# Fitting a nanobody to a CENP-V/GFA domain protein

How can one binder cover greasy side chains while also satisfying the charges and exposed backbone beside them? That was the problem posed by a site, formed largely of strands, on a CENP-V/GFA domain-containing protein from Gammaproteobacteria. All structures and binding effects described here were computed, not measured.

Target sequence: MADEIHGGCRCGGIRYKTTPTPIYQLLCYCTDCQTIGGSANYAAYGVPIETIILTKGKPHTFSIKADSGRTNSRRFCTDCGTQVWAQIDELGLASVNAFSLDDSTHFQPDSNHCSENAPDWARVDNELNERPRTAKTSH

Starting nanobody: EVQLVESGGGLVQPGGSLRLSCAASGGTLKNLILGWFRQAPGKEREFVAAINTGKGVTAYADSVKGRFTISADNSKNTAYLQMNSLKPEDTAVYYCAKIEYEDVTDWGQGTLVTVSS

Predicted structure:
């Protein structure tokens, strides 16, 4: 019954569904994510590429060859600019933009990536920084 | 850094089964993403399957879905790939790998699987 969740771009021209059971959930602070997204991080809701099913529209693709030699392909709406997901075909995985999900409460990140690039101001406004961590809390 | 060692490869006839193992040392497989990849002669390495060992969530390439099963046993610090209904197209060197988001941080050395009559 709850075997799928839905999302799409801001204008509604792209719609998709995917699994409610992500393989990873993290905040990525890499400079590519910052530049492409216009934010301190990218909310990566990781799923197998095969679980993402387009139900409306066709996203455009922008691809960059990563330092690893893998192609990172970012899928977005040309009408409104929303990035709906990023995929690495060589790994069979995609990072859905968690805020393109209709219900972003499905996104429950438990880790960071490239956190050395996080701006100092981002920690002030992030309740994630207050979540208990066995190694990082002052308790 | 974790060291990954694959085992269980060999020669098998079409339709047969093999179970590959990936033993970890120098680190735990707990709460990470472990994948299996393969490289056939003359081809690029391709994704086969992945598991989030903390949550048990799995992913498979379309070419192996329904035939292969990835699993992990955290108490043995070992991951497995059960390969059923093997086809000649499955012939490859199989690698296990630690996946960190959009990259692989640790590779095993590989185990050869040959599917041939």
């Amino acid at each position: 019954m709850a075997d799928e969740i839905h999302g799409g771009c801001r204008c509604g021209g792209i719609r998709y569904k995917t699994t409610p059971t992500p393989i990873y959930q993290l905040l990525c602070y890499c400079t590519d994510c910052q530049t492409i997204g216009g934010s301190a991080n990218y909310a990566a809701y990781g799923v197998p590429i095969e679980t993402i099913i387009l139900t409306k529209g066709k996203p455009h693709t922008f691809s960059i060859k990563a330092d690893s030699g893998r192609t990172n392909s970012r899928r977005f709406c040309t009408d409104c600019g929303t990035q709906v997901w990023a995929q690495i075909d060589e790994l069979g995985l995609a990072s859905v933009n968690a805020f393109s999900l209709d219900d972003s409460t499905h996104f429950q990140p438990d880790s960071n990536h490239c956190s050395e690039n996080a701006p100092d101001w981002a920690r002030v406004d992030n309740e994630l920084n207050e979540r208990p961590r066995t190694a990082k809390t002052s308790h | 850094e974790v060291q990954l060692v694959e085992s269980g490869g060999g020669l098998v006839q079409p339709g047969g089964s093999l179970r590959l193992s990936c033993a970890a040392s120098g680190g735990t497989l707990k709460n990470l993403i472990l994948g299996w990849f393969r490289q056939a002669p003359g081809k690029e390495r391709e994704f086969v399957a992945a598991i989030n060992t903390g949550k048990g969530v799995t992913a498979y390439a379309d070419s192996v879905k329904g035939r292969f099963t990835i699993s992990a046993d955290n108490s043995k610090n070992t991951a497995y790939l059960q390969m059923n209904s093997l086809k000649p197209e499955d012939t490859a060197v199989y690698y296990c790998a630690k996946i960190e988001y959009e990259d692989v941080t640790d590779w095993g050395q590989g185990t050869l699987v040959t599917v041939s009559s």

Numbering runs sequentially along each chain, not by an antibody scheme. Each variant was made from the best design at that point, called the parent sequence.

## Tyrosine at 57, aspartate at 104

Tyrosine in place of Val57, with aspartate in place of Val104, was predicted to destabilize the complex. In CDR2, Tyr57 kept target Ile23 but lost target Thr21, while Asp104 in CDR3 met target Ser68. The nanobody shifted, and its Glu102 lost a hydrogen bond to target Asn72.

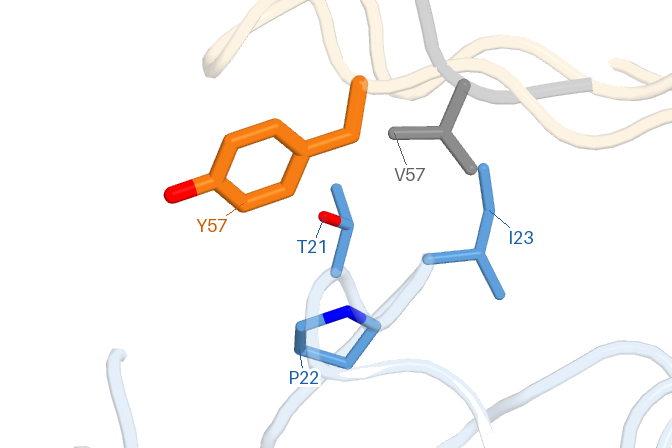
Tyrosine in place of Val57 near target Thr21 and Ile23, with the old side chain gray, the new one orange and target residues blue. The close-ups each come from a single predicted structure, whose polar contacts are dashed; some don't hold up in repeat predictions, and the text doesn't count them.

## Serine at 33

Serine in place of Ile33 was computed to be strongly unfavorable. This CDR1 isoleucine had rested against target Ile23 and Tyr24. Serine hydrogen-bonded to the Ile23 backbone instead, which apparently could not repay the lost nonpolar contact.

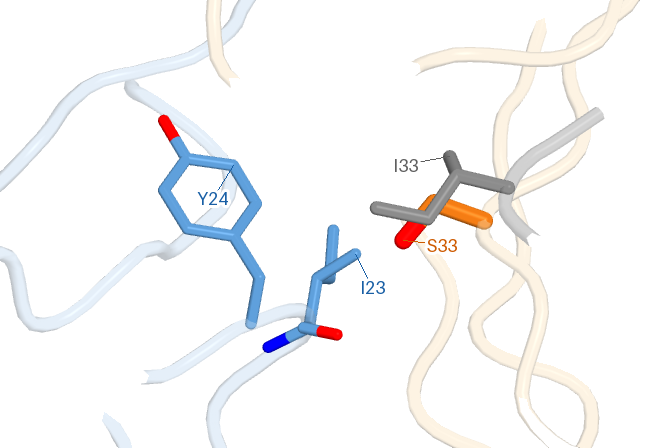
Serine in place of Ile33, beside target Ile23 and Tyr24.

## Tryptophan at 51, leucine at 102

With tryptophan in place of Ile51 and leucine in place of Glu102, the nanobody was expected to be a weaker binder. Trp51 made no lasting contact. In a shifted pose, Leu102 lay against target Ala86, Ile88 and their neighbors and bonded through its backbone to target Tyr24. Losing the hydrogen bond to target Asn72 may have outweighed those gains, or the bulky tryptophan may have disturbed CDR2.

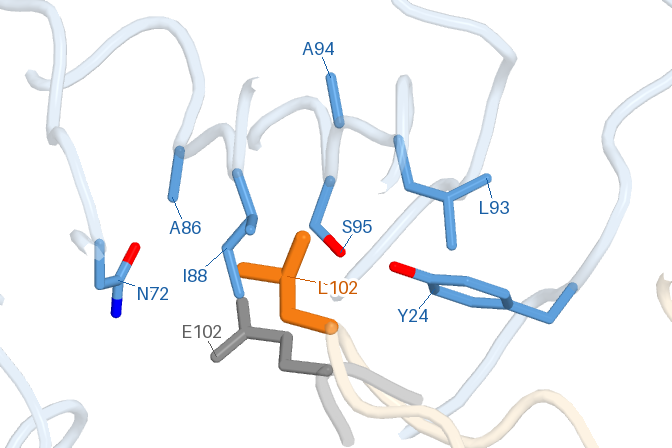
Leucine in place of Glu102, among target Tyr24, Asn72 and Ile88.

## Methionine at 51

Methionine in place of Ile51 was predicted to leave stability about unchanged and was not kept. Isoleucine had only grazed target Ile23, so little seemed lost when methionine found no steady partner.

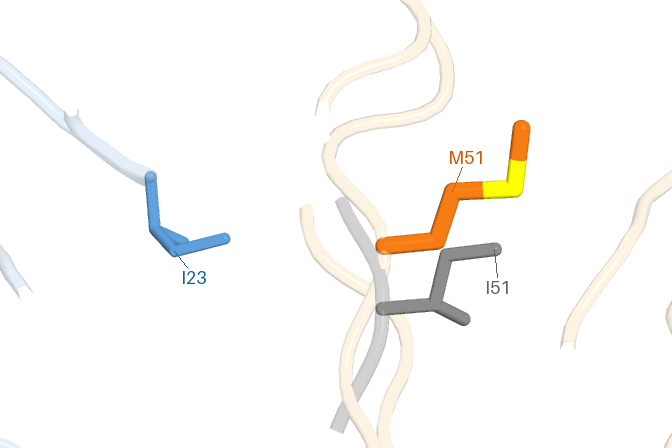
Methionine in place of Ile51, near target Ile23.

## Phenylalanine at 33, valine at 51

Phenylalanine in place of Ile33, with valine in place of Ile51, was predicted to destabilize the complex greatly. Phe33 kept target Ile23 but lost Tyr24, and Val51 made no steady contact. The nanobody moved, gaining a salt bridge from Glu100 to target Arg131 but breaking the hydrogen bond from Asn52 to the target's Ile23 backbone. The ring may have been too large for this spot.

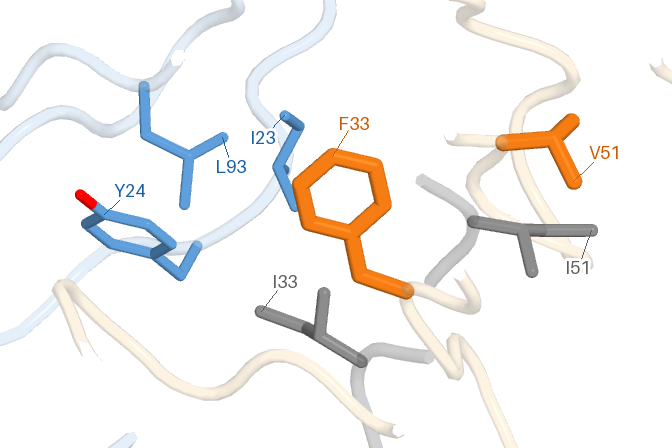
Phenylalanine in place of Ile33 and valine in place of Ile51, with target Ile23, Tyr24 and Leu93.

## Phenylalanine at 51, tyrosine at 52, arginine at 99, leucine at 104

This variant carried phenylalanine in place of Ile51, tyrosine in place of Asn52, arginine in place of Ile99 and leucine in place of Val104. It was computed to be highly unfavorable and could not be placed reliably on the target. Asn52 had bonded to the target backbone and Ile99 had covered target Leu93, so either was a plausible source of trouble.

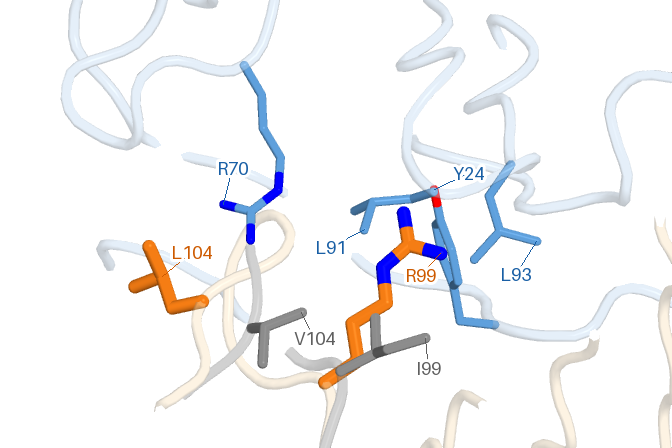
Leucine in place of Val104 and arginine in place of Ile99, overlaid on the parent's pose near target Arg70, Leu91 and Leu93.

## Valine at 50

Valine in place of Ala50 was computed to be roughly neutral, and the parent sequence stood. Both side chains touched target Ile23, and the extra bulk brought no evident benefit.

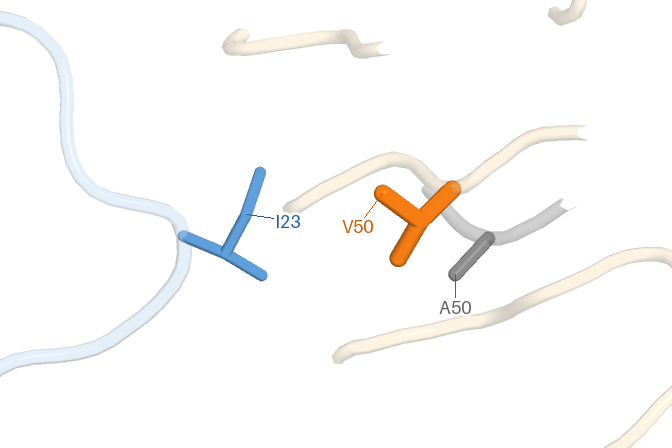
Valine in place of Ala50, beside target Ile23.

## Arginine at 102, alanine at 104

Arginine in place of Glu102, with alanine in place of Val104, was predicted to stabilize the complex, and both entered the parent sequence. Arg102 stayed against target Ile88, but lost the bond to target Asn72 and sat near the like charge of target Arg74. Ala104 gained a backbone hydrogen bond to target Arg70. That looked the likelier benefit, though neither substitution was tested alone.

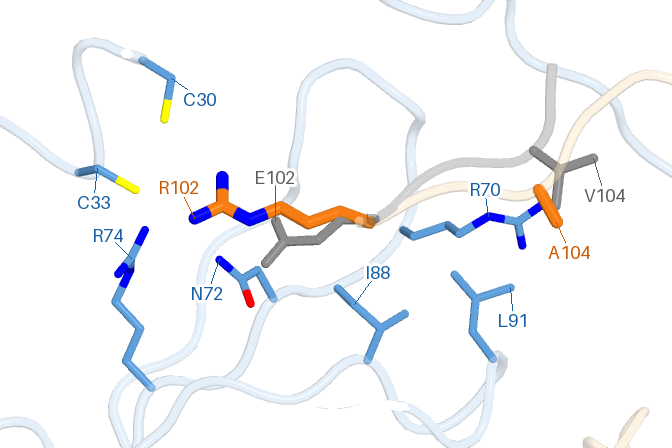
Arginine in place of Glu102 and alanine in place of Val104, with target Arg70, Asn72, Arg74 and Ile88.

## Threonine at 50, leucine at 99

Threonine in place of Ala50 and leucine in place of Ile99 were expected to give a weaker binder. Thr50 lost a faint contact with target Ile23, while Leu99 still covered target Leu93. These small differences did not clearly explain the result.

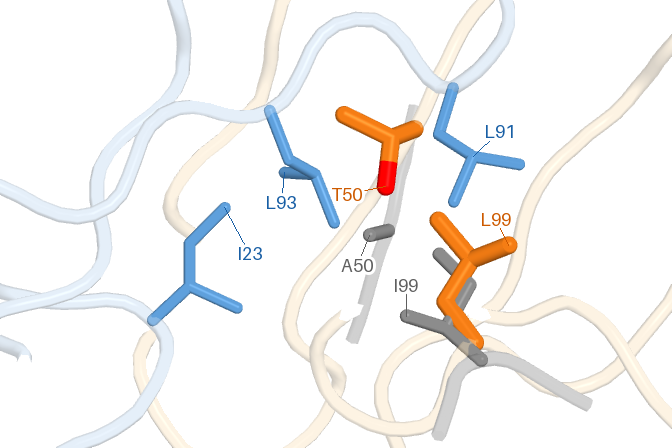
Leucine in place of Ile99 and threonine in place of Ala50, with target Ile23 and Leu93.

## Valine at 51, glutamate at 106

Valine in place of Ile51, with glutamate in place of Asp106, made little predicted difference and was not retained. Both positions were peripheral: Val51 still brushed target Ile23, and Glu106 lost only a glancing contact with target Thr137.

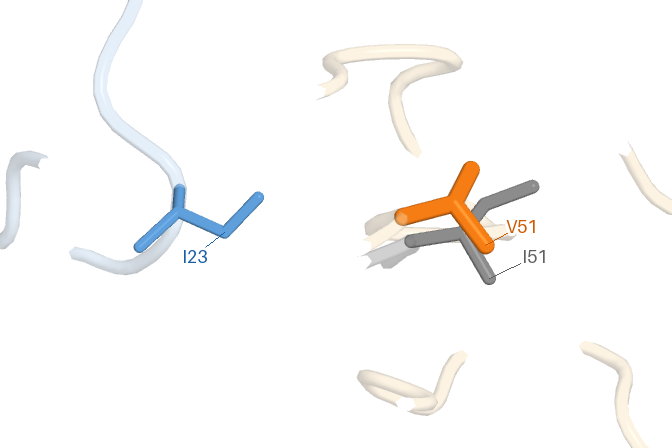
Valine in place of Ile51, near target Ile23.

## Lysine at 57, alanine at 103

Lysine in place of Val57 and alanine in place of Asp103 were predicted to destabilize the complex severely. No dependable binding geometry emerged. Alanine could not reproduce the salt bridge from Asp103 to target Arg70, and lysine put a charge where valine had met target Ile23. Either could have been costly.

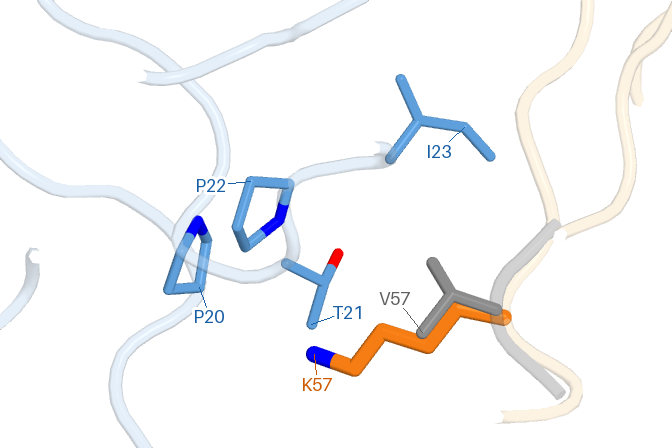
Lysine in place of Val57, overlaid on the parent's pose near target Thr21 and Ile23.

## Aspartate at 100, asparagine at 103

Aspartate in place of Glu100, with asparagine in place of Asp103, was computed to be about neutral, so neither was kept. Position 100 remained loosely engaged near target Pro132. Asn103 traded the salt bridge with target Arg70 for a hydrogen bond, suggesting that a neutral polar partner could serve.

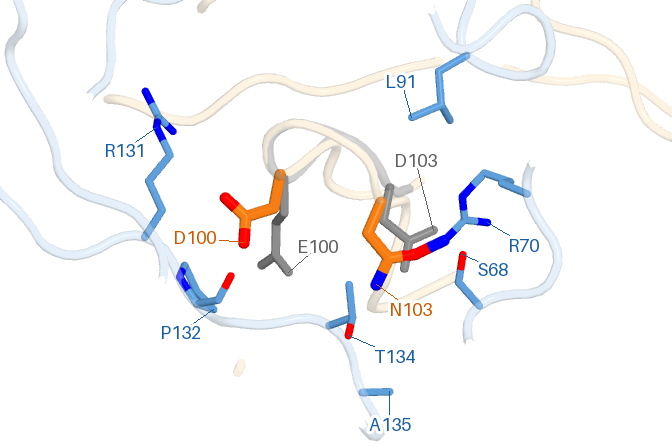
Asparagine in place of Asp103 and aspartate in place of Glu100, with target Arg70, Pro132 and Thr134.

## Isoleucine at 29, tyrosine at 54, leucine at 100, asparagine at 102

This variant combined isoleucine in place of Leu29, tyrosine in place of Gly54, leucine in place of Glu100 and asparagine in place of Arg102. It was expected to be a stronger binder and became the parent sequence.

Tyr54 reached target Asp110 and Pro132, where glycine had offered nothing. Asn102 removed the charge near target Arg74 and hydrogen-bonded to target Tyr24 and Ser95. Ile29 and Leu100 made little or no contact. The pose also shifted, moving framework Phe47 from target Leu91 to Pro48, so no single substitution could be credited.

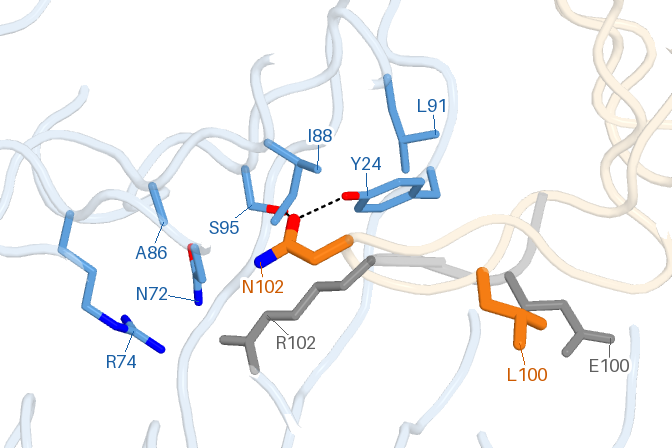
Asparagine in place of Arg102 and leucine in place of Glu100, with target Tyr24, Arg74 and Ser95.

## Serine at 33, arginine at 55, glycine at 101, lysine at 103

Serine in place of Ile33, arginine in place of Lys55, glycine in place of Tyr101 and lysine in place of Asp103 were together computed to be very unfavorable. The pose was too uncertain to read, leaving the fate of Lys55's salt bridge to target Asp110 unknown. Ser33 had already fared badly alone, glycine removed a well-packed ring, and Lys103 probably repelled target Arg70.

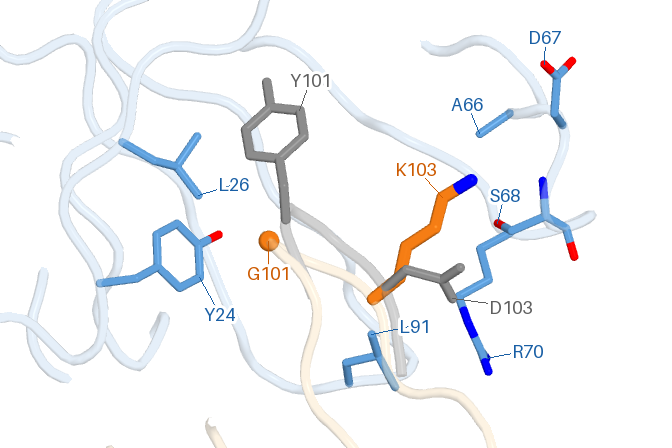
Glycine in place of Tyr101 and lysine in place of Asp103, overlaid on the parent's pose near target Tyr24, Leu26 and Arg70.

## Valine at 50, phenylalanine at 101

Valine in place of Ala50, with phenylalanine in place of Tyr101, was predicted to destabilize the complex. Val50 still met target Ile23. Phe101 stayed in the pocket lined by target Leu26, Cys28, Tyr42 and His113 but lost target Tyr24. Since Val50 had been neutral in an earlier parent sequence, phenylalanine was the likelier cause.

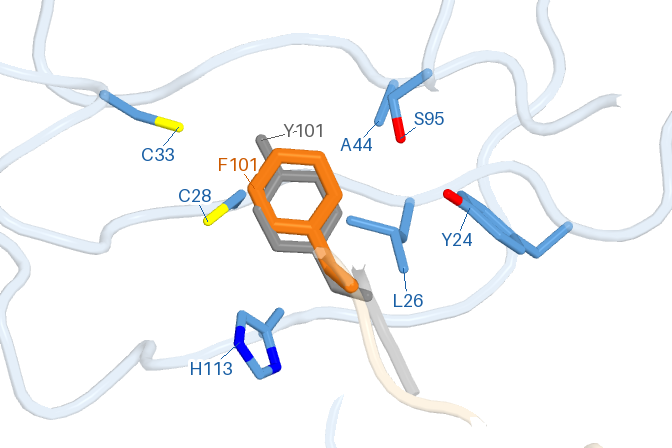
Phenylalanine in place of Tyr101, among target Tyr24, Leu26, Cys28 and His113.

## Phenylalanine at 54, serine at 103

With phenylalanine in place of Tyr54 and serine in place of Asp103, a much weaker binder was expected. Phe54 still lay against target Asp110, but Ser103 hardly reached target Arg70. The lost salt bridge seemed the main cost, although removing the tyrosine hydroxyl may have contributed.

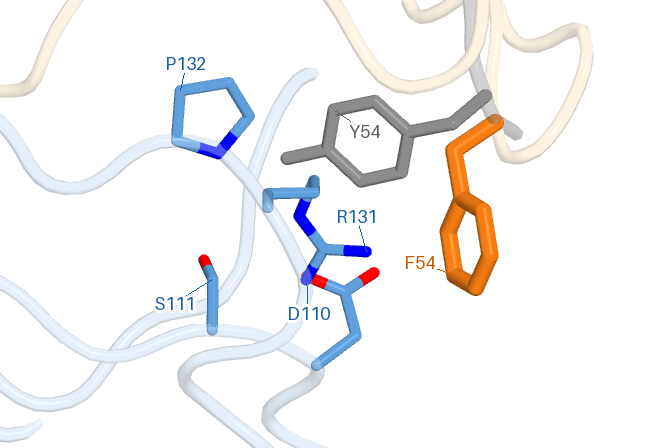
Phenylalanine in place of Tyr54, near target Asp110, Arg131 and Pro132.

## Methionine at 101

Methionine in place of Tyr101 was computed to be favorable and was kept. It gave up target Cys33, Ala44 and Ser95 but held the rest of the pocket, including target Tyr24, to which it added a backbone hydrogen bond. Elsewhere, Leu100 met target His113, and framework Arg45 formed a salt bridge with target Glu90, despite nearing target Arg70. The flexible side chain may have let CDR3 settle more comfortably.

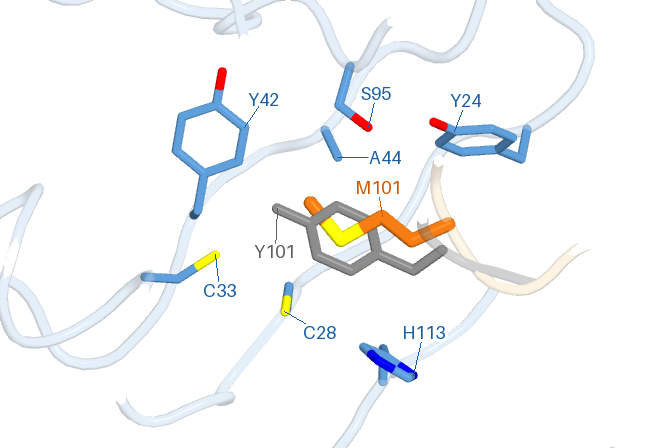
Methionine in place of Tyr101, among target Tyr24, Cys28, Tyr42 and His113.

## The resulting design

The Met101 variant was the best overall, predicted to bind far more strongly than the starting nanobody through a confidently modelled interface. It also carried Ile29, Tyr54, Leu100, Asn102 and Ala104.

Final sequence: EVQLVESGGGLVQPGGSLRLSCAASGGTIKNLILGWFRQAPGKEREFVAAINTYKGVTAYADSVKGRFTISADNSKNTAYLQMNSLKPEDTAVYYCAKILMNDATDWGQGTLVTVSS

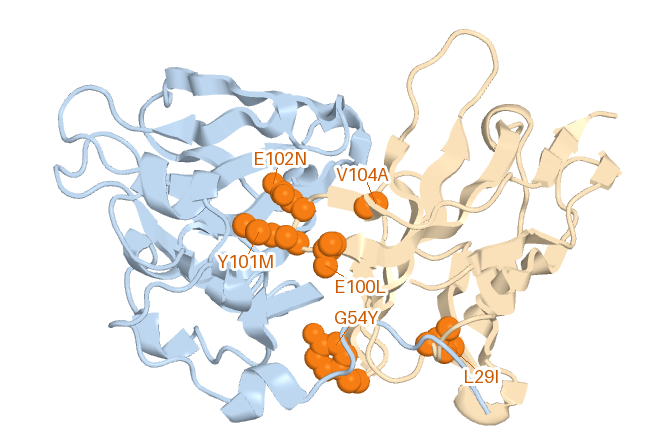
The whole final complex, with the target pale blue, the binder pale orange and side chains that differ from the start as orange spheres.

## What this target wants

The predictions favored close-fitting nonpolar side chains: isoleucine at 33 against target Ile23 and Tyr24, isoleucine at 99 on target Leu93, and methionine at 101 in the pocket beside target Tyr24. Framework Phe37, Phe47 and Trp107 covered the patch around target Leu91 and Leu93, though they were never varied.

Around that core, they favored matched polar groups: Asn52 and Asn102 for hydrogen bonds to the target's strands, Tyr54 and Lys55 facing target Asp110, and aspartate (or perhaps asparagine) at 103 joining the Ala104 backbone at target Arg70.

Variants fared worse in the predictions when they had a tiny or aromatic residue at 33, lost the contact between position 101 and target Tyr24, or left target Arg70 without a partner at 103. Most of those lessons came from combined substitutions and so remained inferences.